The target is a DUF1579 domain-containing protein. Its binding site spans several β-strands and neighbouring loops, where aromatic and aliphatic side chains lie among serines, threonines and acidic residues.

Target sequence: MEPDKSNECPLHGAGVSAQSMVGRRLAEVVGSWHMYGSAAPAGPLDVWLIDDRGAAIHLTTGSDWCLIIEASKPHAGYDMGDSGRVTVGTIGEETPFADHIGEDVLEVREEYALNTGRVALELAFPTGRVRCESWAGDLRLTSV

The starting design is an 81-residue minibinder: GRVPVIADLPPGESYEAKSYVEDGILRAKIFNSDRHLVLVFAFDLDSKRPVPIPESDPDILERLYDFYVDENGTLSAVRRQ

The predicted pose of the binder on its target:
């Protein structure tokens, strides 16, 4: 019996194992946002979780709607002309991760969907959980 | 059906698209090879014209269109089978 290859993102692979995050202390969260017109963005395009040693885990979504986890650092913001602008900066109260700065990741759980691959990641902290998911290619973050 | 040429993008790169159809409006975000967002648009599928990007999140999400960028950077869309 062949393993089910639909558990892997077809375009982006498995990336970094979420288990590598366990035991790391969250020191900073950086996000990127698409600023367009008068509307507030529904959520970030990217989130970087930076531990107390300065190592970054990048969370974002792919064109096939998978959740991408990789080891990469934040980029600078940039202008998009008539399409607006992307801003990048340290996240304050805009995401549920703000409540967990200084906490260790205790546990992670990944969720997969057929023919998409990974679609969600939950991180457990001493004081709560954060769910990161790809919702039709949009990154959504919620407290659980 | 086929959506006409939507925009021209810088040539010499590959691009990916995230797109949605809701209430007859195709909206899309176009990302370059570095996964930087470089273009957004909305397109009324009945009138075949650009429209302002809706501000609300979609309720129904379907990947109904594939996007193609040729060697000159010309972006077009084709409805999925």
């Amino acid at each position: 019996m062949e393993p089910d290859k639909s558990n892997e993102c077809p375009l982006h692979g498995a990336g970094v194992s979420a288990q590598s995050m366990v035991g790391r202390r969250l020191a900073e969260v950086v996000g990127s946002w698409h600023m367009y017109g008068s509307a507030a963005p529904a959520g970030p395009l990217d989130v970087w979780l930076i531990d107390d040693r300065g190592a970054a885990i990048h969370l974002t979504t792919g064109s096939d709607w998978c959740l991408i986890i990789e080891a990469s650092k934040p980029h600078a913001g940039y202008d998009m002309g008539d399409s607006g602008r992307v801003t990048v900066g340290t996240i304050g109260e805009e995401t549920p991760f703000a409540d967990h700065i200084g906490e260790d990741v205790l546990e992670v759980r990944e969720e997969y969907a057929l023919n998409t691959g990974r679609v969600a990641l939950e991180l457990a902290f001493p004081t709560g959980r954060v769910r990161c998911e790809s919702w039709a290619g949009d990154l959504r973050l919620t407290s659980v | 059906g086929r959506v006409p040429v939507i925009a021209d993008l810088p040539p010499g790169e590959s691009y990916e698209a995230k797109s949605y159809v809701e209430d007859g409006i195709l909206r899309a975000k176009i990302f370059n090879s570095d996964r930087h967002l470089v273009l957004v648009f909305a397109f009324d599928l009945d009138s075949k014209r650009p429209v302002p990007i809706p501000e609300s999140d979609p309720d129904i999400l379907e990947r109904l269109y594939d996007f193609y960028v040729d060697e000159n950077g010309t972006l077009s869309a084709v409805r999925r089978q």

All structures and binding effects described here are computed, and none comes from an experiment. Mutations are always in the binder, and each variant is made from and compared with the current lead, the best design so far.

## Variant 1

Proline 4 changes to asparagine, and glutamate 55 to glutamine. Pro4, in strand 1, has no stable target contact, while loop residue Glu55 rests against target Ala39. Computed binding goes up sharply, and this becomes the current lead.

The binder repositions: Gln55 meets target His34, Arg2 and the Ser19 backbone engage target Trp65, and Tyr20 trades a hydrogen bond to target Asp138 for packing against target Trp135. Removing a negative charge may favor this arrangement, but either mutation could be responsible.

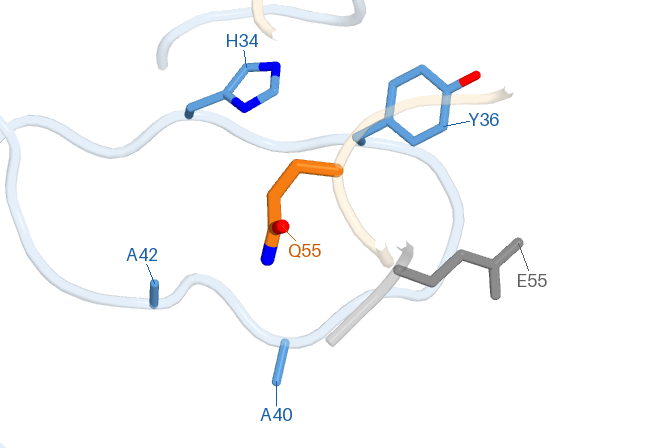
Glutamate 55 (gray) to glutamine (orange), with target His34, Tyr36, Ala40 and Ala42 in blue. The close-ups each come from a single predicted structure, whose polar contacts are dashed; the text counts only contacts that most of the models share.

## Variant 2

Two loop residues change, leucine 37 to methionine and proline 54 to isoleucine. Leu37 nestles among target His34, Met80 and Val86, its backbone hydrogen-bonded to target Tyr78; Pro54 grazes target Tyr36 and Ala39. The pair is predicted to impair binding severely. No reliable complex emerges, so contacts cannot explain why.

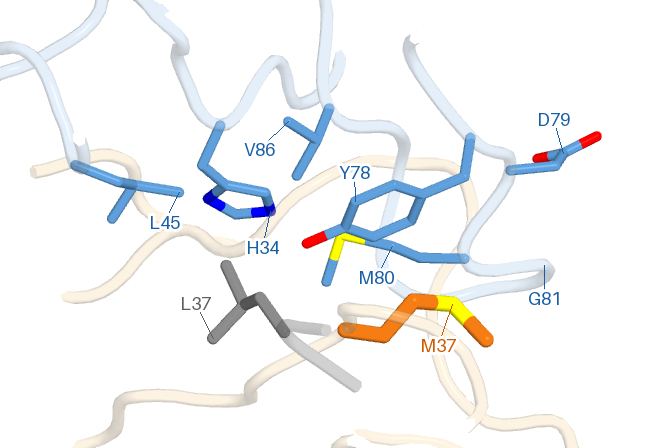
Leucine 37 to methionine near target His34, Leu45, Tyr78, Met80 and Val86.

## Variant 3

The mutations are isoleucine 6 to glutamate in strand 1 and serine 47 to threonine in a loop. Neither original residue holds a target contact. Predicted affinity is much lower. The replacements make none either, yet the binder shifts, losing the Arg2 and Ser19 contacts with target Trp65. A charge at a hydrophobic strand position might disturb the binder's own packing.

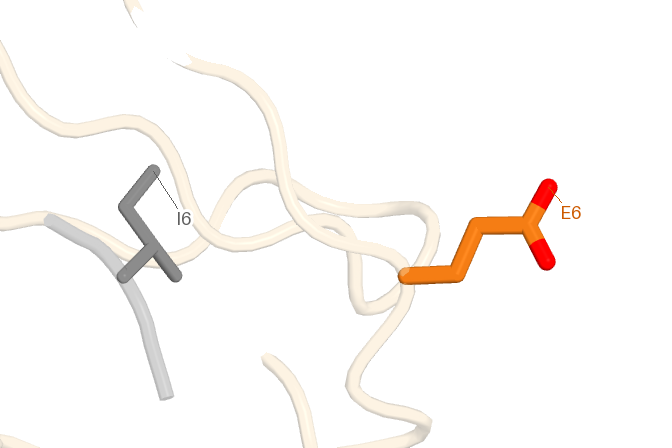
Isoleucine 6 to glutamate, with no target residue nearby.

## Variant 4

Aspartate 57 changes to asparagine and glutamate 71 to aspartate, both in loops. The Asp57 backbone hydrogen-bonds to target Tyr36, whereas Glu71 has no lasting target contact. Together they are expected to hurt binding greatly. The binder moves, Asn57 only brushes target Ala42 and Trp135, and Ser19 loses its bond to target Trp65. The lost backbone bonds may explain the drop, though neither mutation can be singled out.

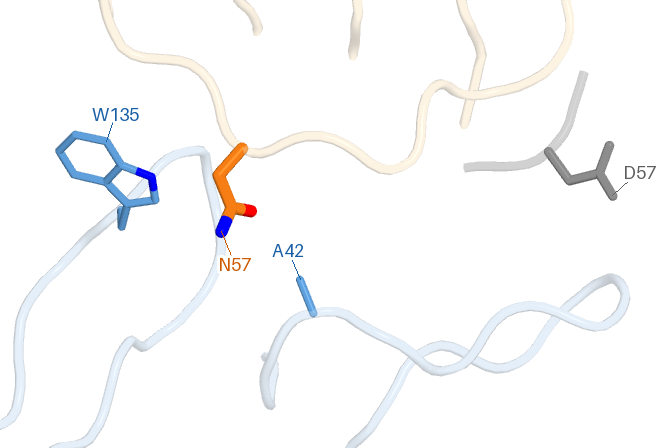
Aspartate 57 to asparagine beside target Ala42 and Trp135.

## Variant 5

This variant combines glycine 1 to leucine, serine 19 to valine and leucine 37 to methionine. Gly1 skims target Trp65, Ser19 in strand 2 bonds to it through the backbone, and Leu37 occupies the patch around target Met80. Computed binding goes down steeply.

Val19 keeps the backbone bond and Met37 lies against target His34, Leu45 and Met80, but contact with target Val86 disappears and Arg2 leaves target Trp65. Flexible methionine may fit less snugly than branched leucine, although it is never tested alone.

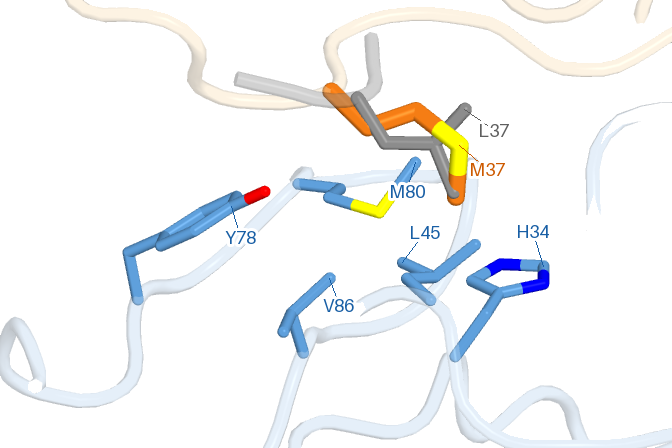
Leucine 37 to methionine among target His34, Leu45, Tyr78, Met80 and Val86.

## Variant 6

Arginine 2 changes to histidine and serine 19 to phenylalanine. Both original residues engage target Trp65, and Arg2, near the N-terminus, also hydrogen-bonds to the target Asp64 backbone. Predicted affinity is far lower. The binder cannot be placed with confidence, so lost reach at position 2 or crowding at 19 remains conjecture.

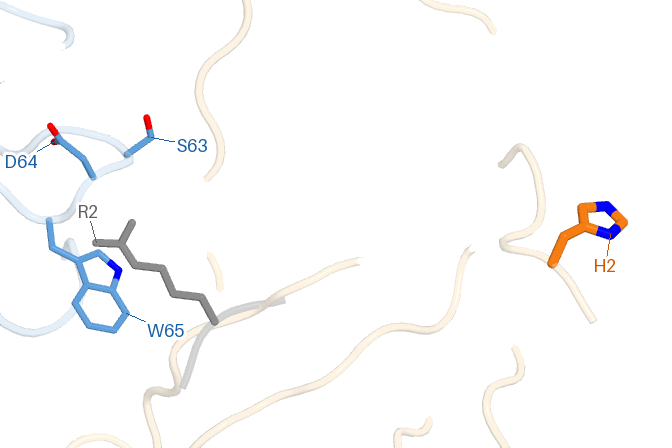
Arginine 2 to histidine near target Ser63, Asp64 and Trp65.

## Variant 7

The mutations are alanine 17 to threonine, arginine 35 to histidine and serine 56 to tyrosine. Loop residue Arg35 forms a salt bridge with target Glu70; Ala17 and Ser56 lightly touch target Ser63 and Tyr36, respectively. The combination is predicted to impair binding strongly. Tyr56 gains packing against target Tyr36, but the salt bridge is gone, probably because histidine is shorter and mostly uncharged.

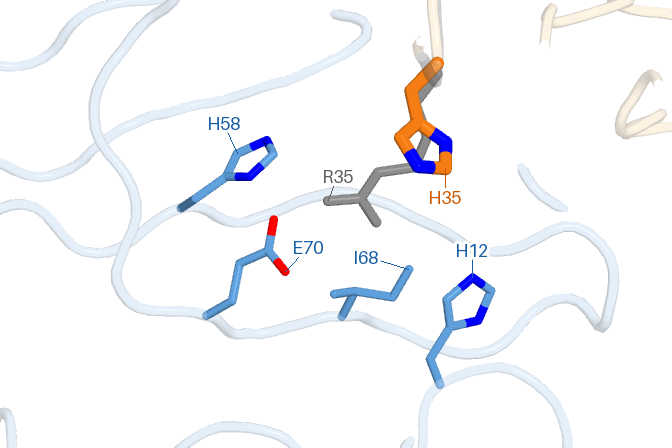
Arginine 35 to histidine with target His12, His58, Ile68 and Glu70.

## Variant 8

Arginine 2 changes to proline, alanine 17 to serine and aspartate 57 to glutamate. Arg2 contacts target Asp64 and Trp65, Ala17 grazes target Ser63, and Asp57 bonds to target Tyr36. Computed binding goes down markedly. Pro2 holds no contact and Glu57 merely brushes target Ala42, suggesting that two separate attachment points have loosened.

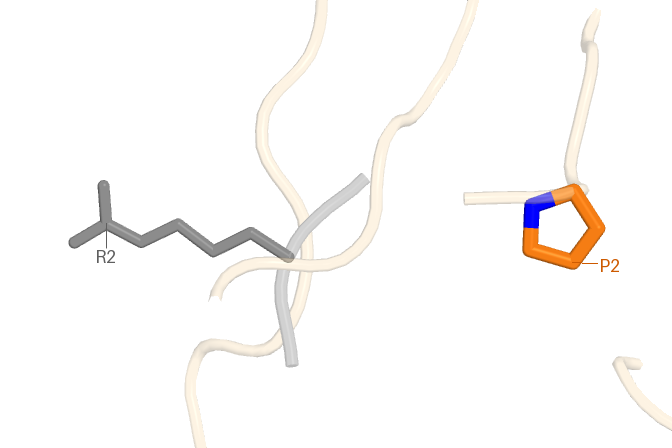
Arginine 2 to proline, with no target residue close enough to show.

## Variant 9

Here histidine 36 changes to asparagine, leucine 39 to phenylalanine and glutamine 55 to asparagine. Loop residue His36 leans on target Tyr78, Leu39 in strand 4 skims target Met80 and Ser83, and Gln55 meets target His34. These mutations are expected to hurt binding badly.

Positions 36 and 39 keep their contacts, but Asn55 leaves target His34 and Asp57 loses its bond to target Tyr36. A less well seated loop may contribute.

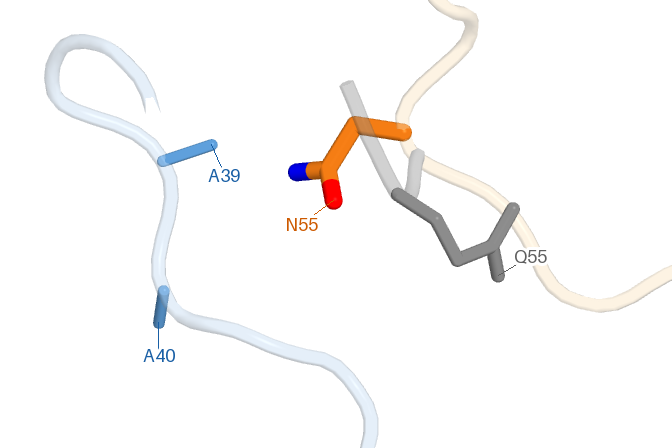
Glutamine 55 to asparagine beside target Ala39 and Ala40.

## Variant 10

The mutations are proline 10 to lysine in a loop, aspartate 57 to asparagine, and glycine 73 to aspartate in strand 7. Only Asp57 has a steady target contact, its backbone bond to target Tyr36. Predicted affinity is higher, and all three are carried forward in the current lead.

Asn57 keeps that bond, while Lys10 and Asp73 form no stable contact. Val38 gains a backbone hydrogen bond to target Ser83, and Arg2 now bonds to the target Ser63 backbone, so the benefit seems indirect. Variant 4 also contains Asn57, which shows how much the accompanying mutations matter.

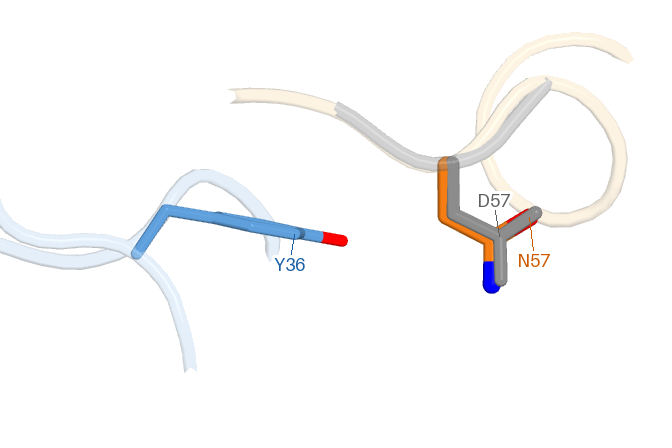
Aspartate 57 to asparagine next to target Tyr36.

## Variant 11

In strand 2, glutamate 16 changes to lysine and serine 19 to leucine. Glu16 hydrogen-bonds to target Ser63, and the Ser19 backbone to target Trp65. Computed binding goes down sharply. Both bonds vanish, as do those just gained by Arg2 and Val38. Charge reversal, added bulk or both may unseat the strand.

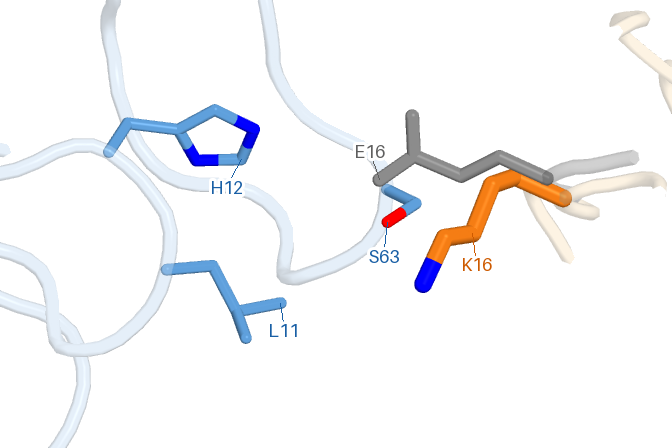
Glutamate 16 to lysine near target Leu11, His12 and Ser63.

## Variant 12

Histidine 36 and serine 56 both change to tyrosine. His36 rests on target Tyr78, and Ser56 grazes target Tyr36. The pair is predicted to impair binding greatly. The binder's new Tyr36 reaches target His75 as well as Tyr78, but Val38 loses its bond to target Ser83. The larger rings may add contact at the expense of backbone alignment.

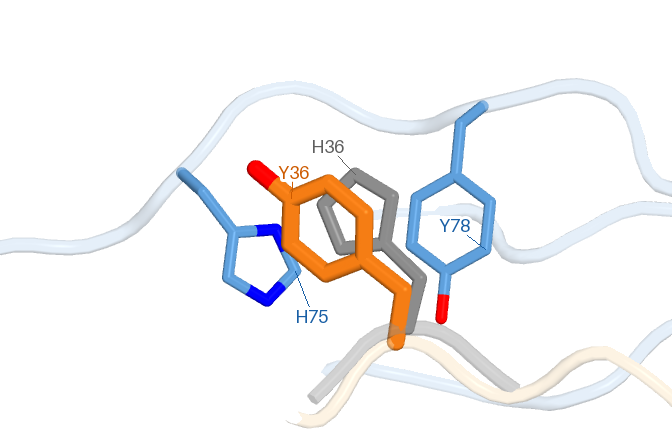
Histidine 36 to tyrosine with target His75 and Tyr78.

## Variant 13

Arginine 2 changes to isoleucine and glutamine 55 to asparagine. Arg2 holds target Ser63 and Trp65, while Gln55 lies against target His34. Predicted affinity is lower. Asn55 keeps that packing and adds a hydrogen bond to target His34, but Ile2 has no stable contact and Leu37 parts from target Leu45. Losing arginine plausibly outweighs the new bond.

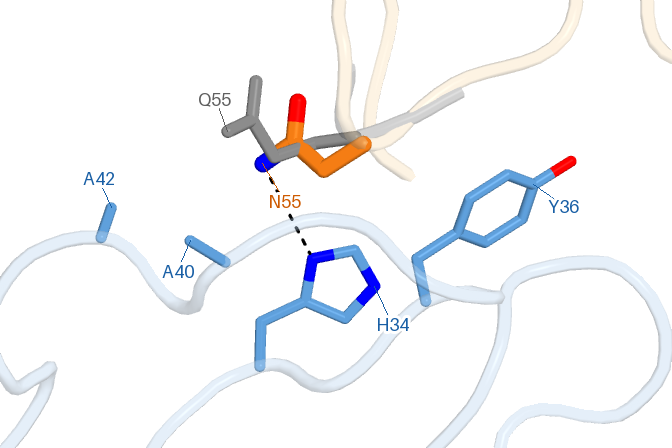
Glutamine 55 to asparagine near target His34, Tyr36, Ala40 and Ala42.

## Variant 14

This variant combines arginine 2 to isoleucine, tyrosine 20 to phenylalanine and histidine 36 to valine. Arg2 engages target Ser63 and Trp65, Tyr20 in strand 2 sits against target Trp135 and Ala136, and His36 touches target Tyr78. The set is expected to hurt binding.

Phe20 contacts target Trp65 and Ala136, and Val36 stays on target Tyr78. Ile2 disengages and Val38 loses its backbone bond, either of which could account for the decline.

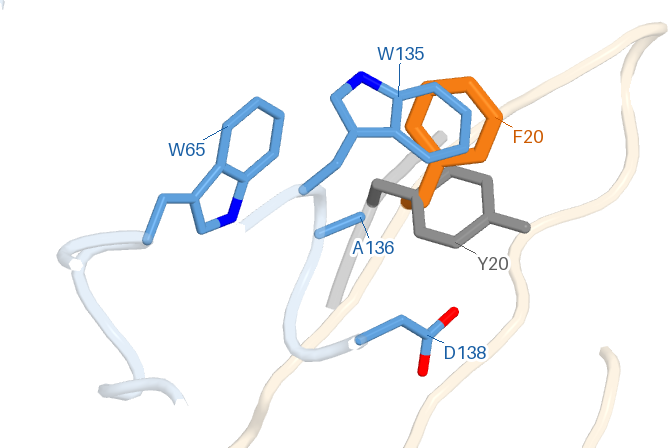
Tyrosine 20 to phenylalanine among target Trp65, Trp135, Ala136 and Asp138.

## Variant 15

Arginine 2 and glutamate 16 change to glutamine, and lysine 18 to phenylalanine. The first two hydrogen-bond to target Ser63; Lys18, in strand 2, bonds to target Thr61 and lies over target Gly62. Predicted affinity is much lower. No dependable arrangement is found, though phenylalanine clearly cannot supply lysine's side-chain hydrogen bonds.

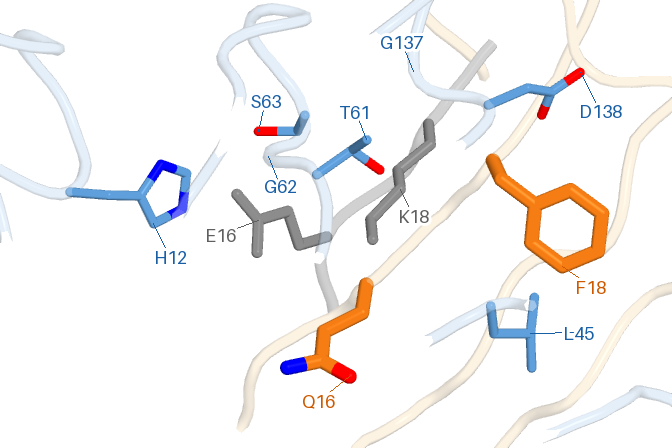
Lysine 18 to phenylalanine and glutamate 16 to glutamine near target Thr61, Gly62 and Ser63.

## Variant 16

The mutations are glutamate 16 to aspartate, leucine 37 to isoleucine and serine 56 to aspartate. Glu16 bonds to target Ser63, Leu37 sits among target His34, Leu45, Met80 and Val86, and Ser56 skims target Tyr36. Computed binding goes down drastically. The binder's placement is too uncertain to reveal a cause, but even conservative substitutions alter reach or branching.

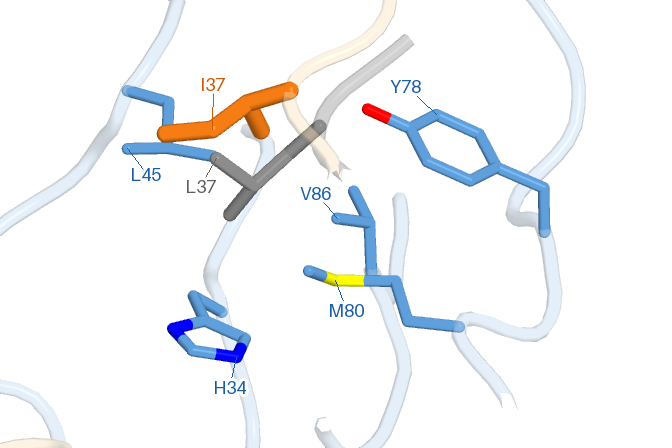
Leucine 37 to isoleucine with target His34, Leu45, Tyr78, Met80 and Val86.

## Variant 17

Arginine 2 changes to isoleucine and threonine 74 to valine. Arg2 contacts target Ser63 and Trp65, while Thr74, in strand 7, has no steady partner on the target. This is predicted to impair binding. Neither replacement engages the target, and Leu37 again loses target Leu45. All three Ile2 variants share these losses, pointing to the missing arginine as the likely cause.

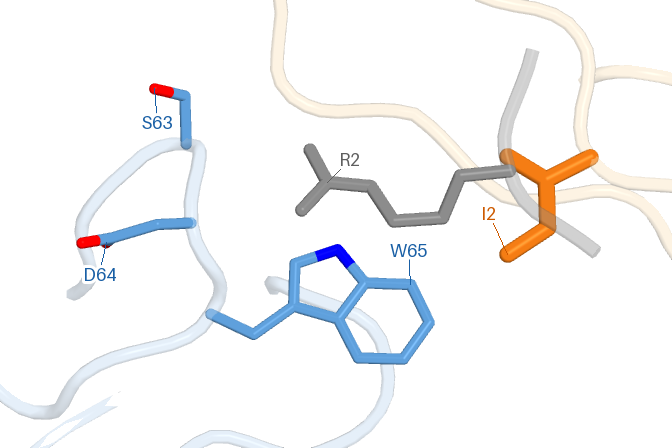
Arginine 2 to isoleucine beside target Ser63, Asp64 and Trp65.

## What this target wants

The best design is variant 10, with far higher predicted affinity than the start. It carries proline 4 to asparagine, proline 10 to lysine, glutamate 55 to glutamine, aspartate 57 to asparagine and glycine 73 to aspartate.

Final sequence: GRVNVIADLKPGESYEAKSYVEDGILRAKIFNSDRHLVLVFAFDLDSKRPVPIPQSNPDILERLYDFYVDENDTLSAVRRQ

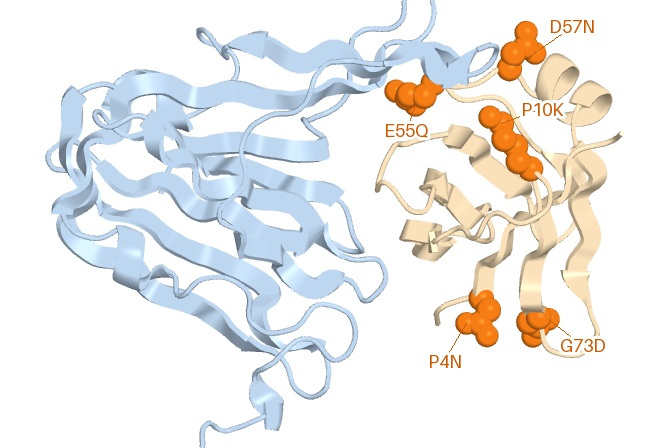
The final complex, with the target pale blue, the binder pale orange and side chains that differ from the start as orange spheres.

The predictions favor a hydrophobic anchor supported by polar contacts. Leucine at binder position 37 fits among target His34, Leu45, Met80 and Val86, while neighbouring His36 rests on target Tyr78 and Arg35 pairs with target Glu70. Long, charged side chains at Arg2, Glu16 and Lys18 reach the target stretch from Thr61 to Trp65. Aromatic Tyr20 meets target Trp135, and neutral Gln55 meets target His34. The binder backbone matters too, with positions 19, 37, 38 and 57 hydrogen-bonding to target Trp65, Tyr78, Ser83 and Tyr36, respectively.

Because every variant combines mutations, preferences at single positions remain inferences. Within that limit, the predictions argue against replacing Arg2, Glu16, Arg35 or Leu37, enlarging Ser19 or Ser56, or putting a charge at position 6. They favor preserving the backbone hydrogen bonds over adding bulk for extra contact.